# Mutating a minibinder against a DsrE/DsrF-like protein

The target was a DsrE/DsrF-like family protein from Bacteroidota.

Target sequence: MRTSLLILLVCLSANLLAQQPDGVVDLKPHKIVMQFSDGDSLSQASVVGQVKNIRTAWPNAEVEVVCHGPGLDLLISKTSKASAQVAEWSSKGVVFAACSNTMKRRNVKGEDLLKASKVVPSAMIELTLKQEDNWAYVKAGH

Starting minibinder: SLEKELIKIIKKLNIEIEKRIKKLERIVKLNPGNGKLVEKTEILIRQAMIILKIQKFVIKIYESD

Predicted starting complex, target first:
Amino acid sequence: MRTSLLILLVCLSANLLAQQPDGVVDLKPHKIVMQFSDGDSLSQASVVGQVKNIRTAWPNAEVEVVCHGPGLDLLISKTSKASAQVAEWSSKGVVFAACSNTMKRRNVKGEDLLKASKVVPSAMIELTLKQEDNWAYVKAGH
Amino acid sequence: SLEKELIKIIKKLNIEIEKRIKKLERIVKLNPGNGKLVEKTEILIRQAMIILKIQKFVIKIYESD
């Protein structure tokens, strides 16, 4: 009686864990860091669309978009053409990083950024640290 | 004893079930607008939590003997 119950519980647990929801979704926590340096409206639309495509295929993916140079325009309130999409994906755990060195060169202050933005000291350093931490690098936009 | 070894296996499986629940809960939290994914995922969470609760209760009973 007691041994048979324990064997049944082991079998139930094994069956639960053997079920592969991968036929429905890929559950791996893929880690992707995207470099974004293009400021035009088409490039801004493209990068948020790429984030959507990644999260559609990999719902558990960790995604960070590192914006520098002209790409900072995605995160500046006055120049962003995708602010709604940035807010939406940020609320879903996607990180949008603004390069502080770019902000200084372009005289952009923290108050000029979309609220979802995370300021990092340097885009190149951020990209390097993420890759050293096993994040896959992807060039975003064009 | 066989009962002692089975309890050890169940404890290891419970750790894996807890990890699976956390992964599934993260999918729900990160995808609130995807109703079909959320519905399927919540069913899996519910099943895993029920099994986990039962197994933790059974372990407590068997180890008190």

All structures and binding changes described here were predicted by computer, and none was measured.

## Round 1: Glu3→Ser, Glu16→Leu, Leu30→Thr and Gln55→Lys

In the starting binder, the first reference, Glu3 formed a salt bridge with target Arg2, hydrogen-bonded to Thr3 and touched Leu6. Binder Glu16 lay against target Leu17, Leu30 against Lys92, and Gln55 against Leu9 while hydrogen-bonding to Ser13.

With all four mutated, the modelled interaction got weaker, and the reference stayed. The variant could not be placed reliably on the target. Disrupted polar pairings may have contributed, but no single mutation could be blamed.

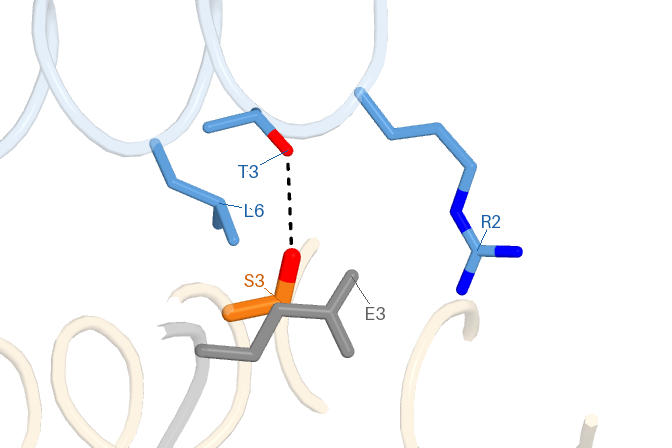
Glu3→Ser beside target Arg2, Thr3 and Leu6, with the old side chain gray, the new one orange and target residues blue. Each close-up shows one of several predicted models, with close polar atoms joined by dashes; a bond that most other predictions lack is treated as absent in the text.

## Round 2: Leu30→Tyr

Leu30, late in the binder's first helix, rested against target Lys92. Tyrosine left the modelled interaction about as strong as before and was not kept.

The binder shifted, setting the ring along target Asp26, Leu27, Lys28 and Pro29. This apparently exchanged one arrangement for another of similar worth.

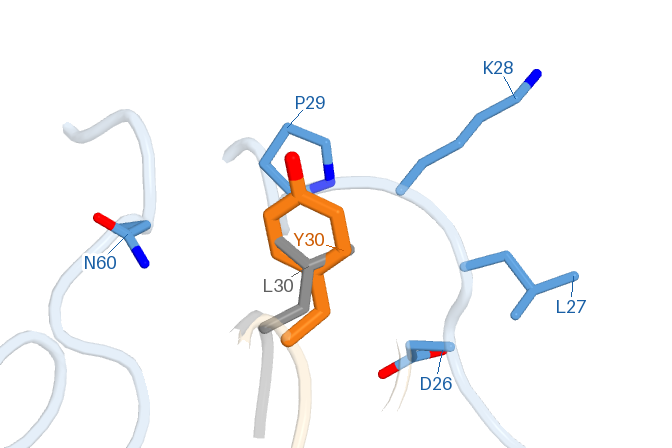
Leu30→Tyr near target Asp26 to Pro29 and Asn60, with the old binder laid onto the new pose.

## Round 3: Arg20→Tyr

Arg20, in the binder's first helix, touched target Leu17 and Pro21 and hydrogen-bonded to the Gln19 backbone. The mutation made the modelled interaction much stronger, and this variant became the reference.

Tyr20 kept the Gln19 bond, added one to the target's Leu16 backbone, and nestled against Leu16, Leu17 and Leu27. Binder Lys23 and Leu24 also reached target Leu27. Tyrosine probably suited this helix end because it could both cover leucines and bond to exposed backbone.

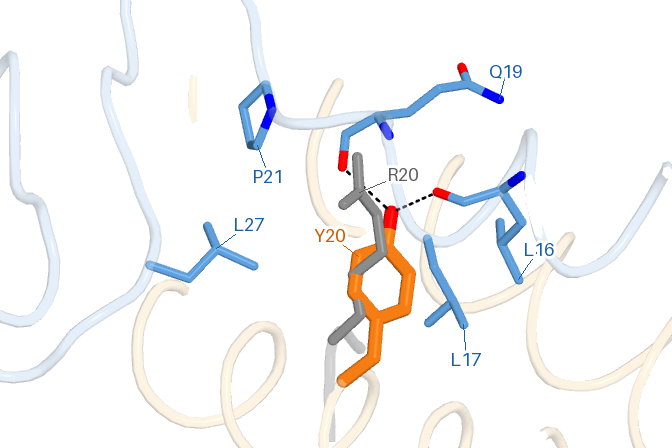
Arg20→Tyr among target Leu16, Leu17, Gln19, Pro21 and Leu27.

## Round 4: Ile27→Ala and Met49→Lys

Binder Ile27 touched target Pro59 and Asn60, its backbone hydrogen-bonding to the latter. Met49, in the second helix, had no lasting target contact. Together the mutations strengthened the modelled interaction greatly, and both were carried forward.

Ala27 retained the Pro59 contact and the backbone bond, while Lys49 stayed off the interface. Binder Leu24, Leu30 and Pro32 gained contacts with target Pro21, Arg55 and Lys92, respectively. A smaller residue 27 may have let the helix settle better, though neither mutation was tested alone.

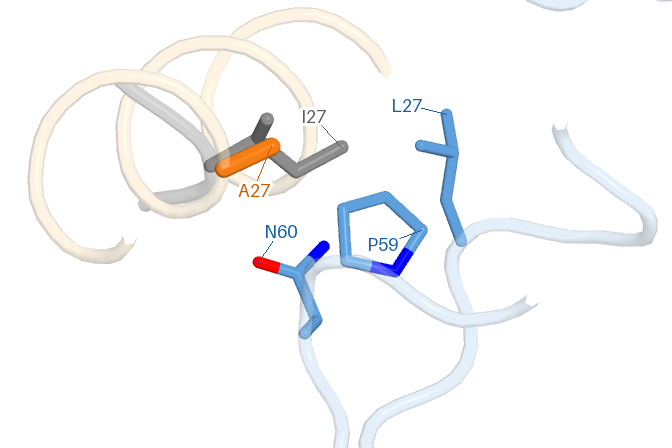
Ile27→Ala beside target Leu27, Pro59 and Asn60.

## Round 5: Glu3→Lys, Leu24→Lys, Asn31→Pro and Ile54→Leu

Binder Glu3 still paired with target Arg2, and Leu24 lay against Pro21 and Leu27. Asn31, in the binder's loop, hydrogen-bonded to the target's Pro59 backbone, while Ile54 grazed Leu9.

The modelled interaction became far weaker, and the set was dropped. No dependable pose emerged. Plausible causes included a positive charge facing Arg2, another on a hydrophobic patch, and proline's inability to donate a hydrogen bond.

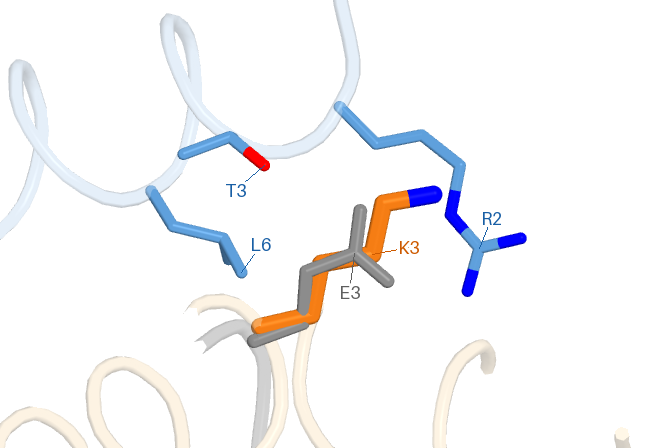
Glu3→Lys near target Arg2, Thr3 and Leu6, with the variant laid onto the earlier design's pose.

## Round 6: Thr41→Gln

Thr41, in the binder's second helix, only brushed target Pro21. Glutamine weakened the modelled interaction sharply and was discarded.

Gln41 made fuller contact with Pro21, but binder Leu24 and Leu37 lost theirs, and Tyr20 lost its bond to the target's Leu16 backbone. The longer side chain seemed to crowd out its neighbours.

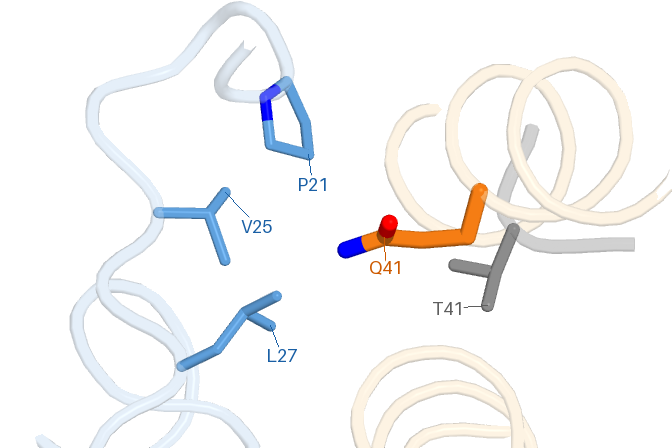
Thr41→Gln near target Pro21, Val25 and Leu27.

## Round 7: Lys23→Asp

Binder Lys23 touched target Leu27 and used its backbone to hydrogen-bond to Asn60. Reversing the charge made no real difference to the modelled interaction, so the reference stood.

Asp23 preserved both contacts, probably because neither depended on charge.

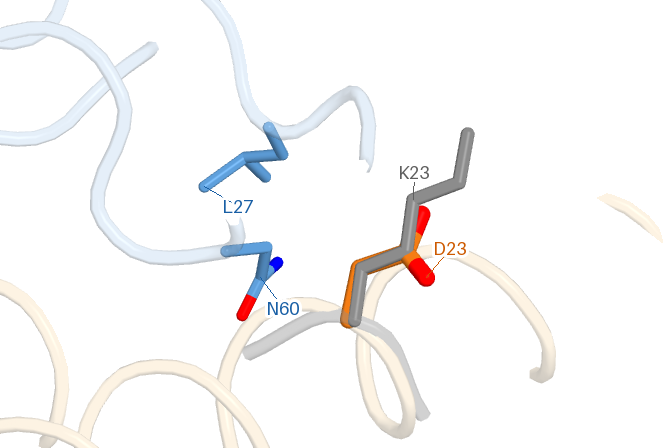
Lys23→Asp beside target Leu27 and Asn60.

## Round 8: Tyr20→Arg, Ala27→Ile, Lys40→Glu and Ala48→Ser

The first two mutations restored starting residues where binder Tyr20 met the target's leucines and Ala27 met Pro59. In the binder's second helix, Lys40 formed a salt bridge with target Asp22, and Ala48 touched Leu16.

The result was a much weaker modelled interaction, and nothing was kept. Arg20 lacked the bond to the target's Leu16 backbone, Ser48 scarcely reached Leu16, and binder Leu24 lost Pro21 and Leu27. Glu40 bonded to the target's Asp22 backbone but brought like charges together. Repulsion and poorer packing may both have mattered.

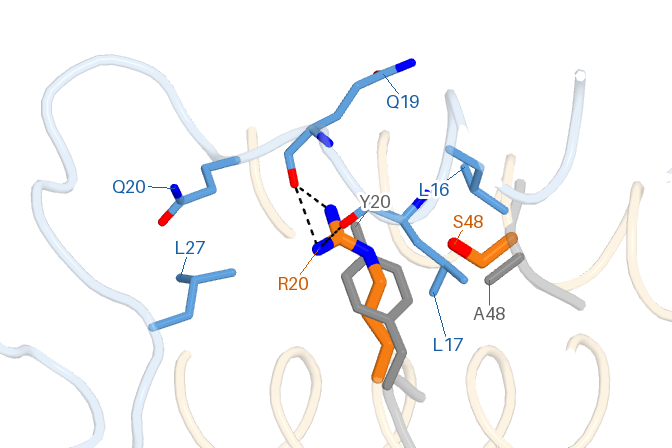
Tyr20→Arg and Ala48→Ser around target Leu16, Leu17, Gln19, Gln20 and Leu27.

## Round 9: Lys40→Asn

This round changed only binder Lys40, the salt-bridge partner of target Asp22. The modelled interaction held roughly steady, and lysine remained.

Asn40 just skimmed target Pro21 and Asp22, and the distant bridge from binder Glu3 to target Arg2 also disappeared. Neither bridge seemed essential, perhaps because water competes well for exposed charges.

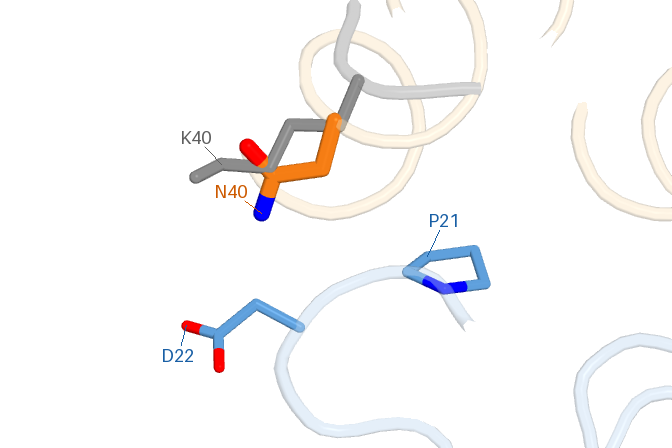
Lys40→Asn beside target Pro21 and Asp22.

## Round 10: Ile9→Arg, Leu13→Ile, Tyr20→Phe and Tyr62→Pro

Binder Ile9 and Leu13 lay against target Val10, with Leu13 also touching Ser13. Tyr20 bonded to the target's Leu16 and Gln19 backbone, and Tyr62 rested on Arg2.

A large weakening of the modelled interaction ruled this set out. Arg9 and Ile13 kept the old contacts, but Pro62 hardly met target Arg2. Phe20, lacking a hydroxyl, lost the backbone bonds and the Leu27 contact. Those losses were likely contributors, although proline could also have disturbed the second helix.

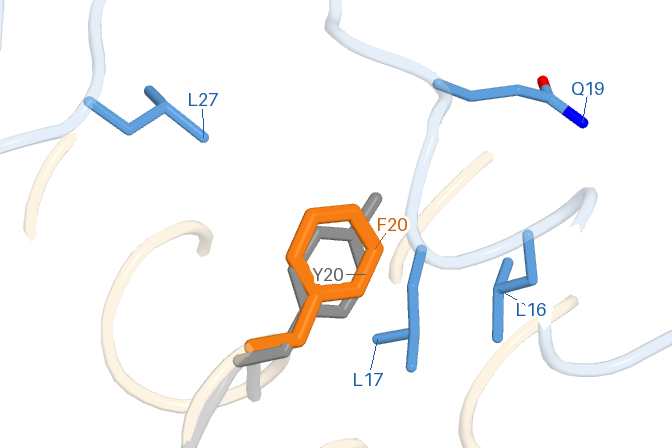
Tyr20→Phe among target Leu16, Leu17, Gln19 and Leu27.

## Round 11: Ile10→Gln

Ile10, in the binder's first helix, sat among target Leu6, Leu9 and Val10. The modelled interaction came out essentially unchanged, and the mutation was not adopted.

Gln10 gave up target Leu6 but hydrogen-bonded to Ser13 and the Val10 backbone. These bonds may have offset the lost hydrophobic contact.

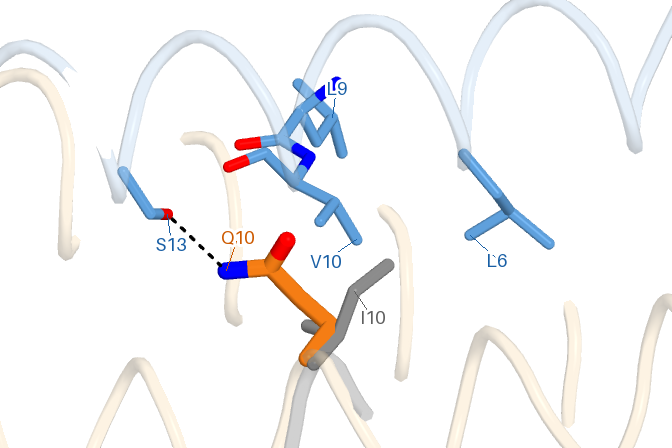
Ile10→Gln among target Leu6, Leu9, Val10 and Ser13.

## Round 12: Tyr20→Lys, Lys23→Asp, Lys40→Gln and Ile51→Leu

Binder Tyr20 combined leucine contacts with backbone bonds, Lys23 met target Leu27 and Asn60, Lys40 paired with Asp22, and Ile51 touched Leu16. The modelled interaction got stronger, and all four mutations entered the reference.

Lys20 hydrogen-bonded to the backbone of target Leu16, Leu17 and Gln19, so a ring was not required. Its positive tip probably suited the carbonyls exposed where that helix ends. Gln40 bonded to both the backbone and side chain of target Asp22, Leu51 spread across Leu12, Ser13 and Leu16, and Asp23 kept the old contacts. Asp23 had been neutral alone, and the gain could not be assigned to any one mutation.

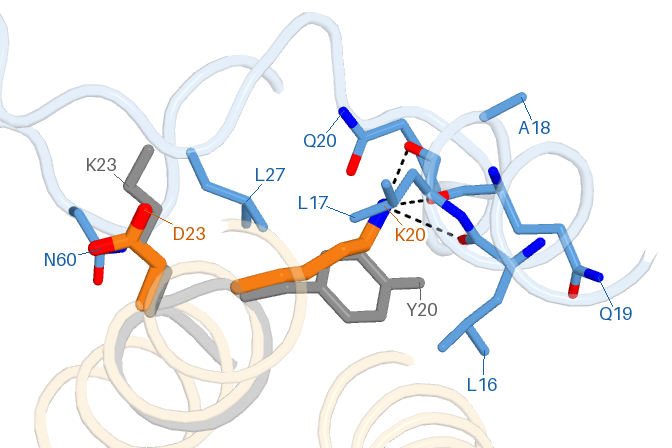
Tyr20→Lys and Lys23→Asp near target Leu16 to Gln20, Leu27 and Asn60.

## Round 13: Asp65→Gln

The binder's last residue, Asp65, formed a salt bridge with target Arg2. Removing its side-chain charge had little effect on the modelled interaction, and aspartate stayed.

Gln65 hydrogen-bonded to the same arginine, which was apparently an adequate substitute.

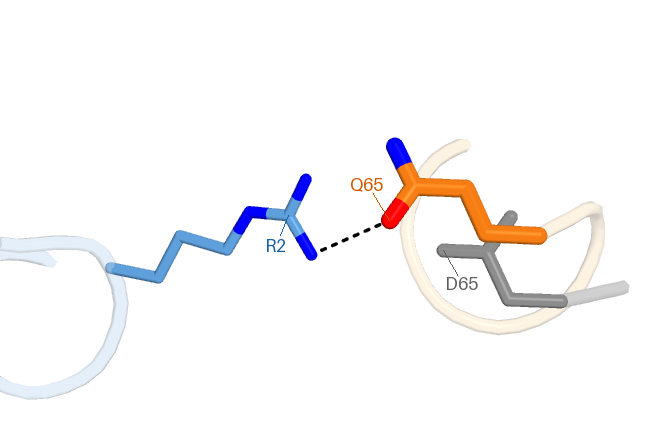
Asp65→Gln beside target Arg2.

## Round 14: Thr41→Ser

Binder Thr41 still made only glancing contact with target Pro21. With serine, the modelled interaction grew stronger, making this variant the reference.

Ser41's own contact remained faint. However, binder Leu24 touched target Pro21, Asn31 touched Pro59, and Glu3 regained its bridge to Arg2. Taken with the glutamine result, this suggested that a small residue here left room for others to fit.

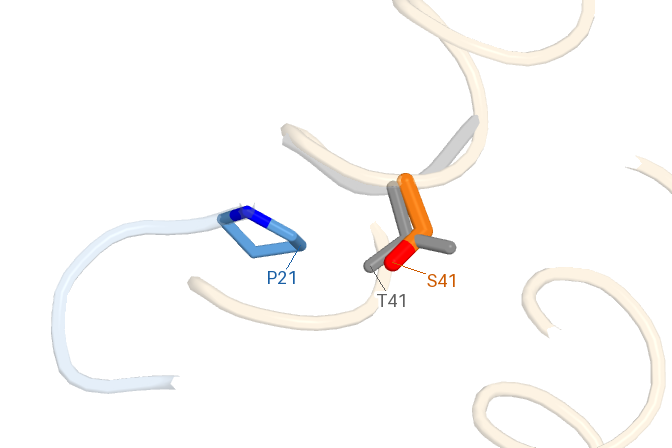
Thr41→Ser beside target Pro21.

## Round 15: Leu30→Val and Asn31→Val

The backbone of binder Leu30 hydrogen-bonded to target Arg55, while Asn31 touched Pro59 and bonded to its backbone. The paired valines left the modelled interaction far weaker and were rejected.

Both bonds vanished, with Val30 only grazing the target and Val31 merely resting on Pro59. Valine's side chain cannot hydrogen-bond, and its branching may have strained the turn out of the first helix.

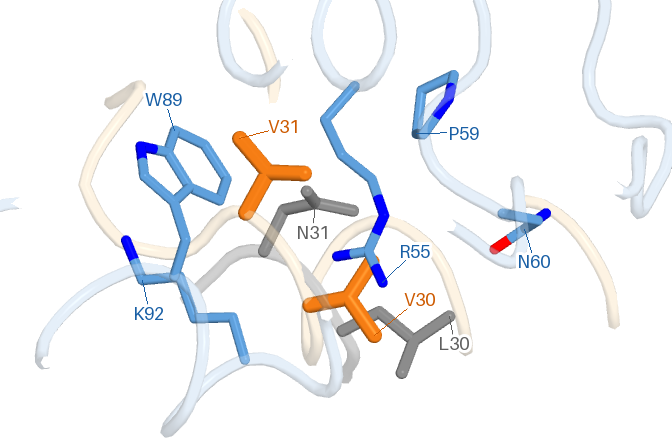
Leu30→Val and Asn31→Val near target Arg55, Pro59, Asn60, Trp89 and Lys92.

## Round 16: Leu37→Gln

Leu37, early in the binder's second helix, contacted target Pro21 and Pro59. The modelled interaction was neither clearly stronger nor weaker with glutamine, so leucine was retained.

Gln37 touched target Val24 and hydrogen-bonded to the Asp22 and Thr56 backbone. Meanwhile, binder Lys36 lost its salt bridge and Gln40 a hydrogen bond to target Asp22, and Leu30 lost its bond to Arg55. Gains and losses appeared to cancel.

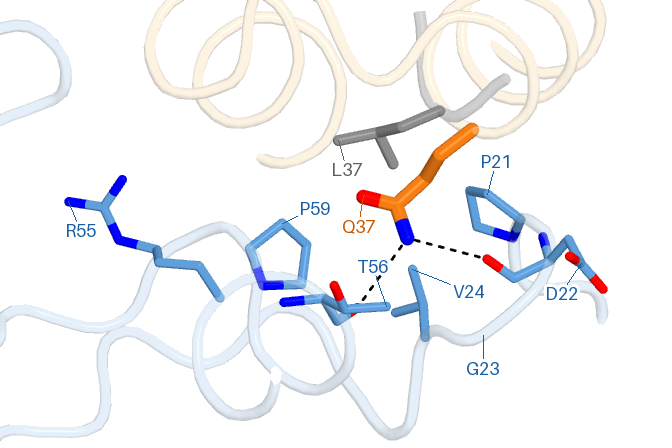
Leu37→Gln among target Pro21 to Val24, Arg55, Thr56 and Pro59.

## The final design

The best design came from round 14 and carried Arg20→Lys, Lys23→Asp, Ile27→Ala, Lys40→Gln, Thr41→Ser, Met49→Lys and Ile51→Leu. Its interface was confidently predicted, and its modelled interaction was far stronger than the starting binder's.

Final sequence: SLEKELIKIIKKLNIEIEKKIKDLERAVKLNPGNGKLVEQSEILIRQAKILLKIQKFVIKIYESD

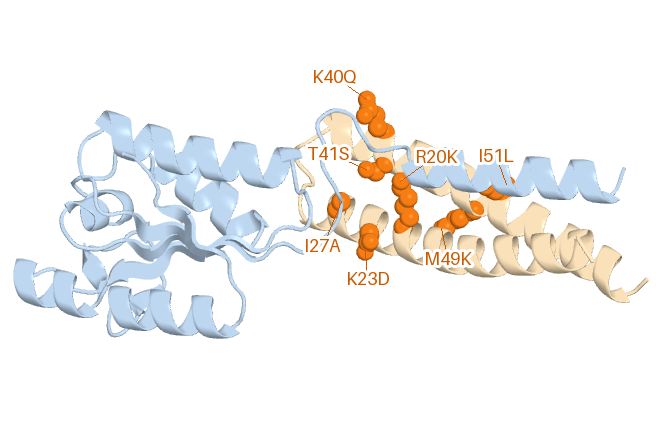
The whole final complex, with the target pale blue, the binder pale orange and side chains that differ from the start as orange spheres.

## What this target wants from a binder

The predictions favored a largely hydrophobic face along the target's first helix, from Leu6 to Leu17, supplied by binder positions 6, 9, 10, 13, 17, 48, 51 and 58. Glutamine was tolerated at 10, where it found hydrogen-bond partners.

At that helix's end, they favored a hydrogen-bond donor at binder position 20 that reached the target's Leu16 backbone, as tyrosine and lysine did. Around the target's loops, the preferred binder had leucine at 24, small residues at 27 and 41, glutamine at 40 facing Asp22, and Leu30 and Asn31 bonding to Arg55 and Pro59. Side-chain charges at binder positions 23, 40 and 65 could each be changed with little predicted cost.

The clearest thing to avoid was added bulk at binder position 41. Mutations tested only in groups also argued, less firmly, against like charges facing target Arg2 or Asp22, phenylalanine at binder position 20, and side chains unable to hydrogen-bond at 31.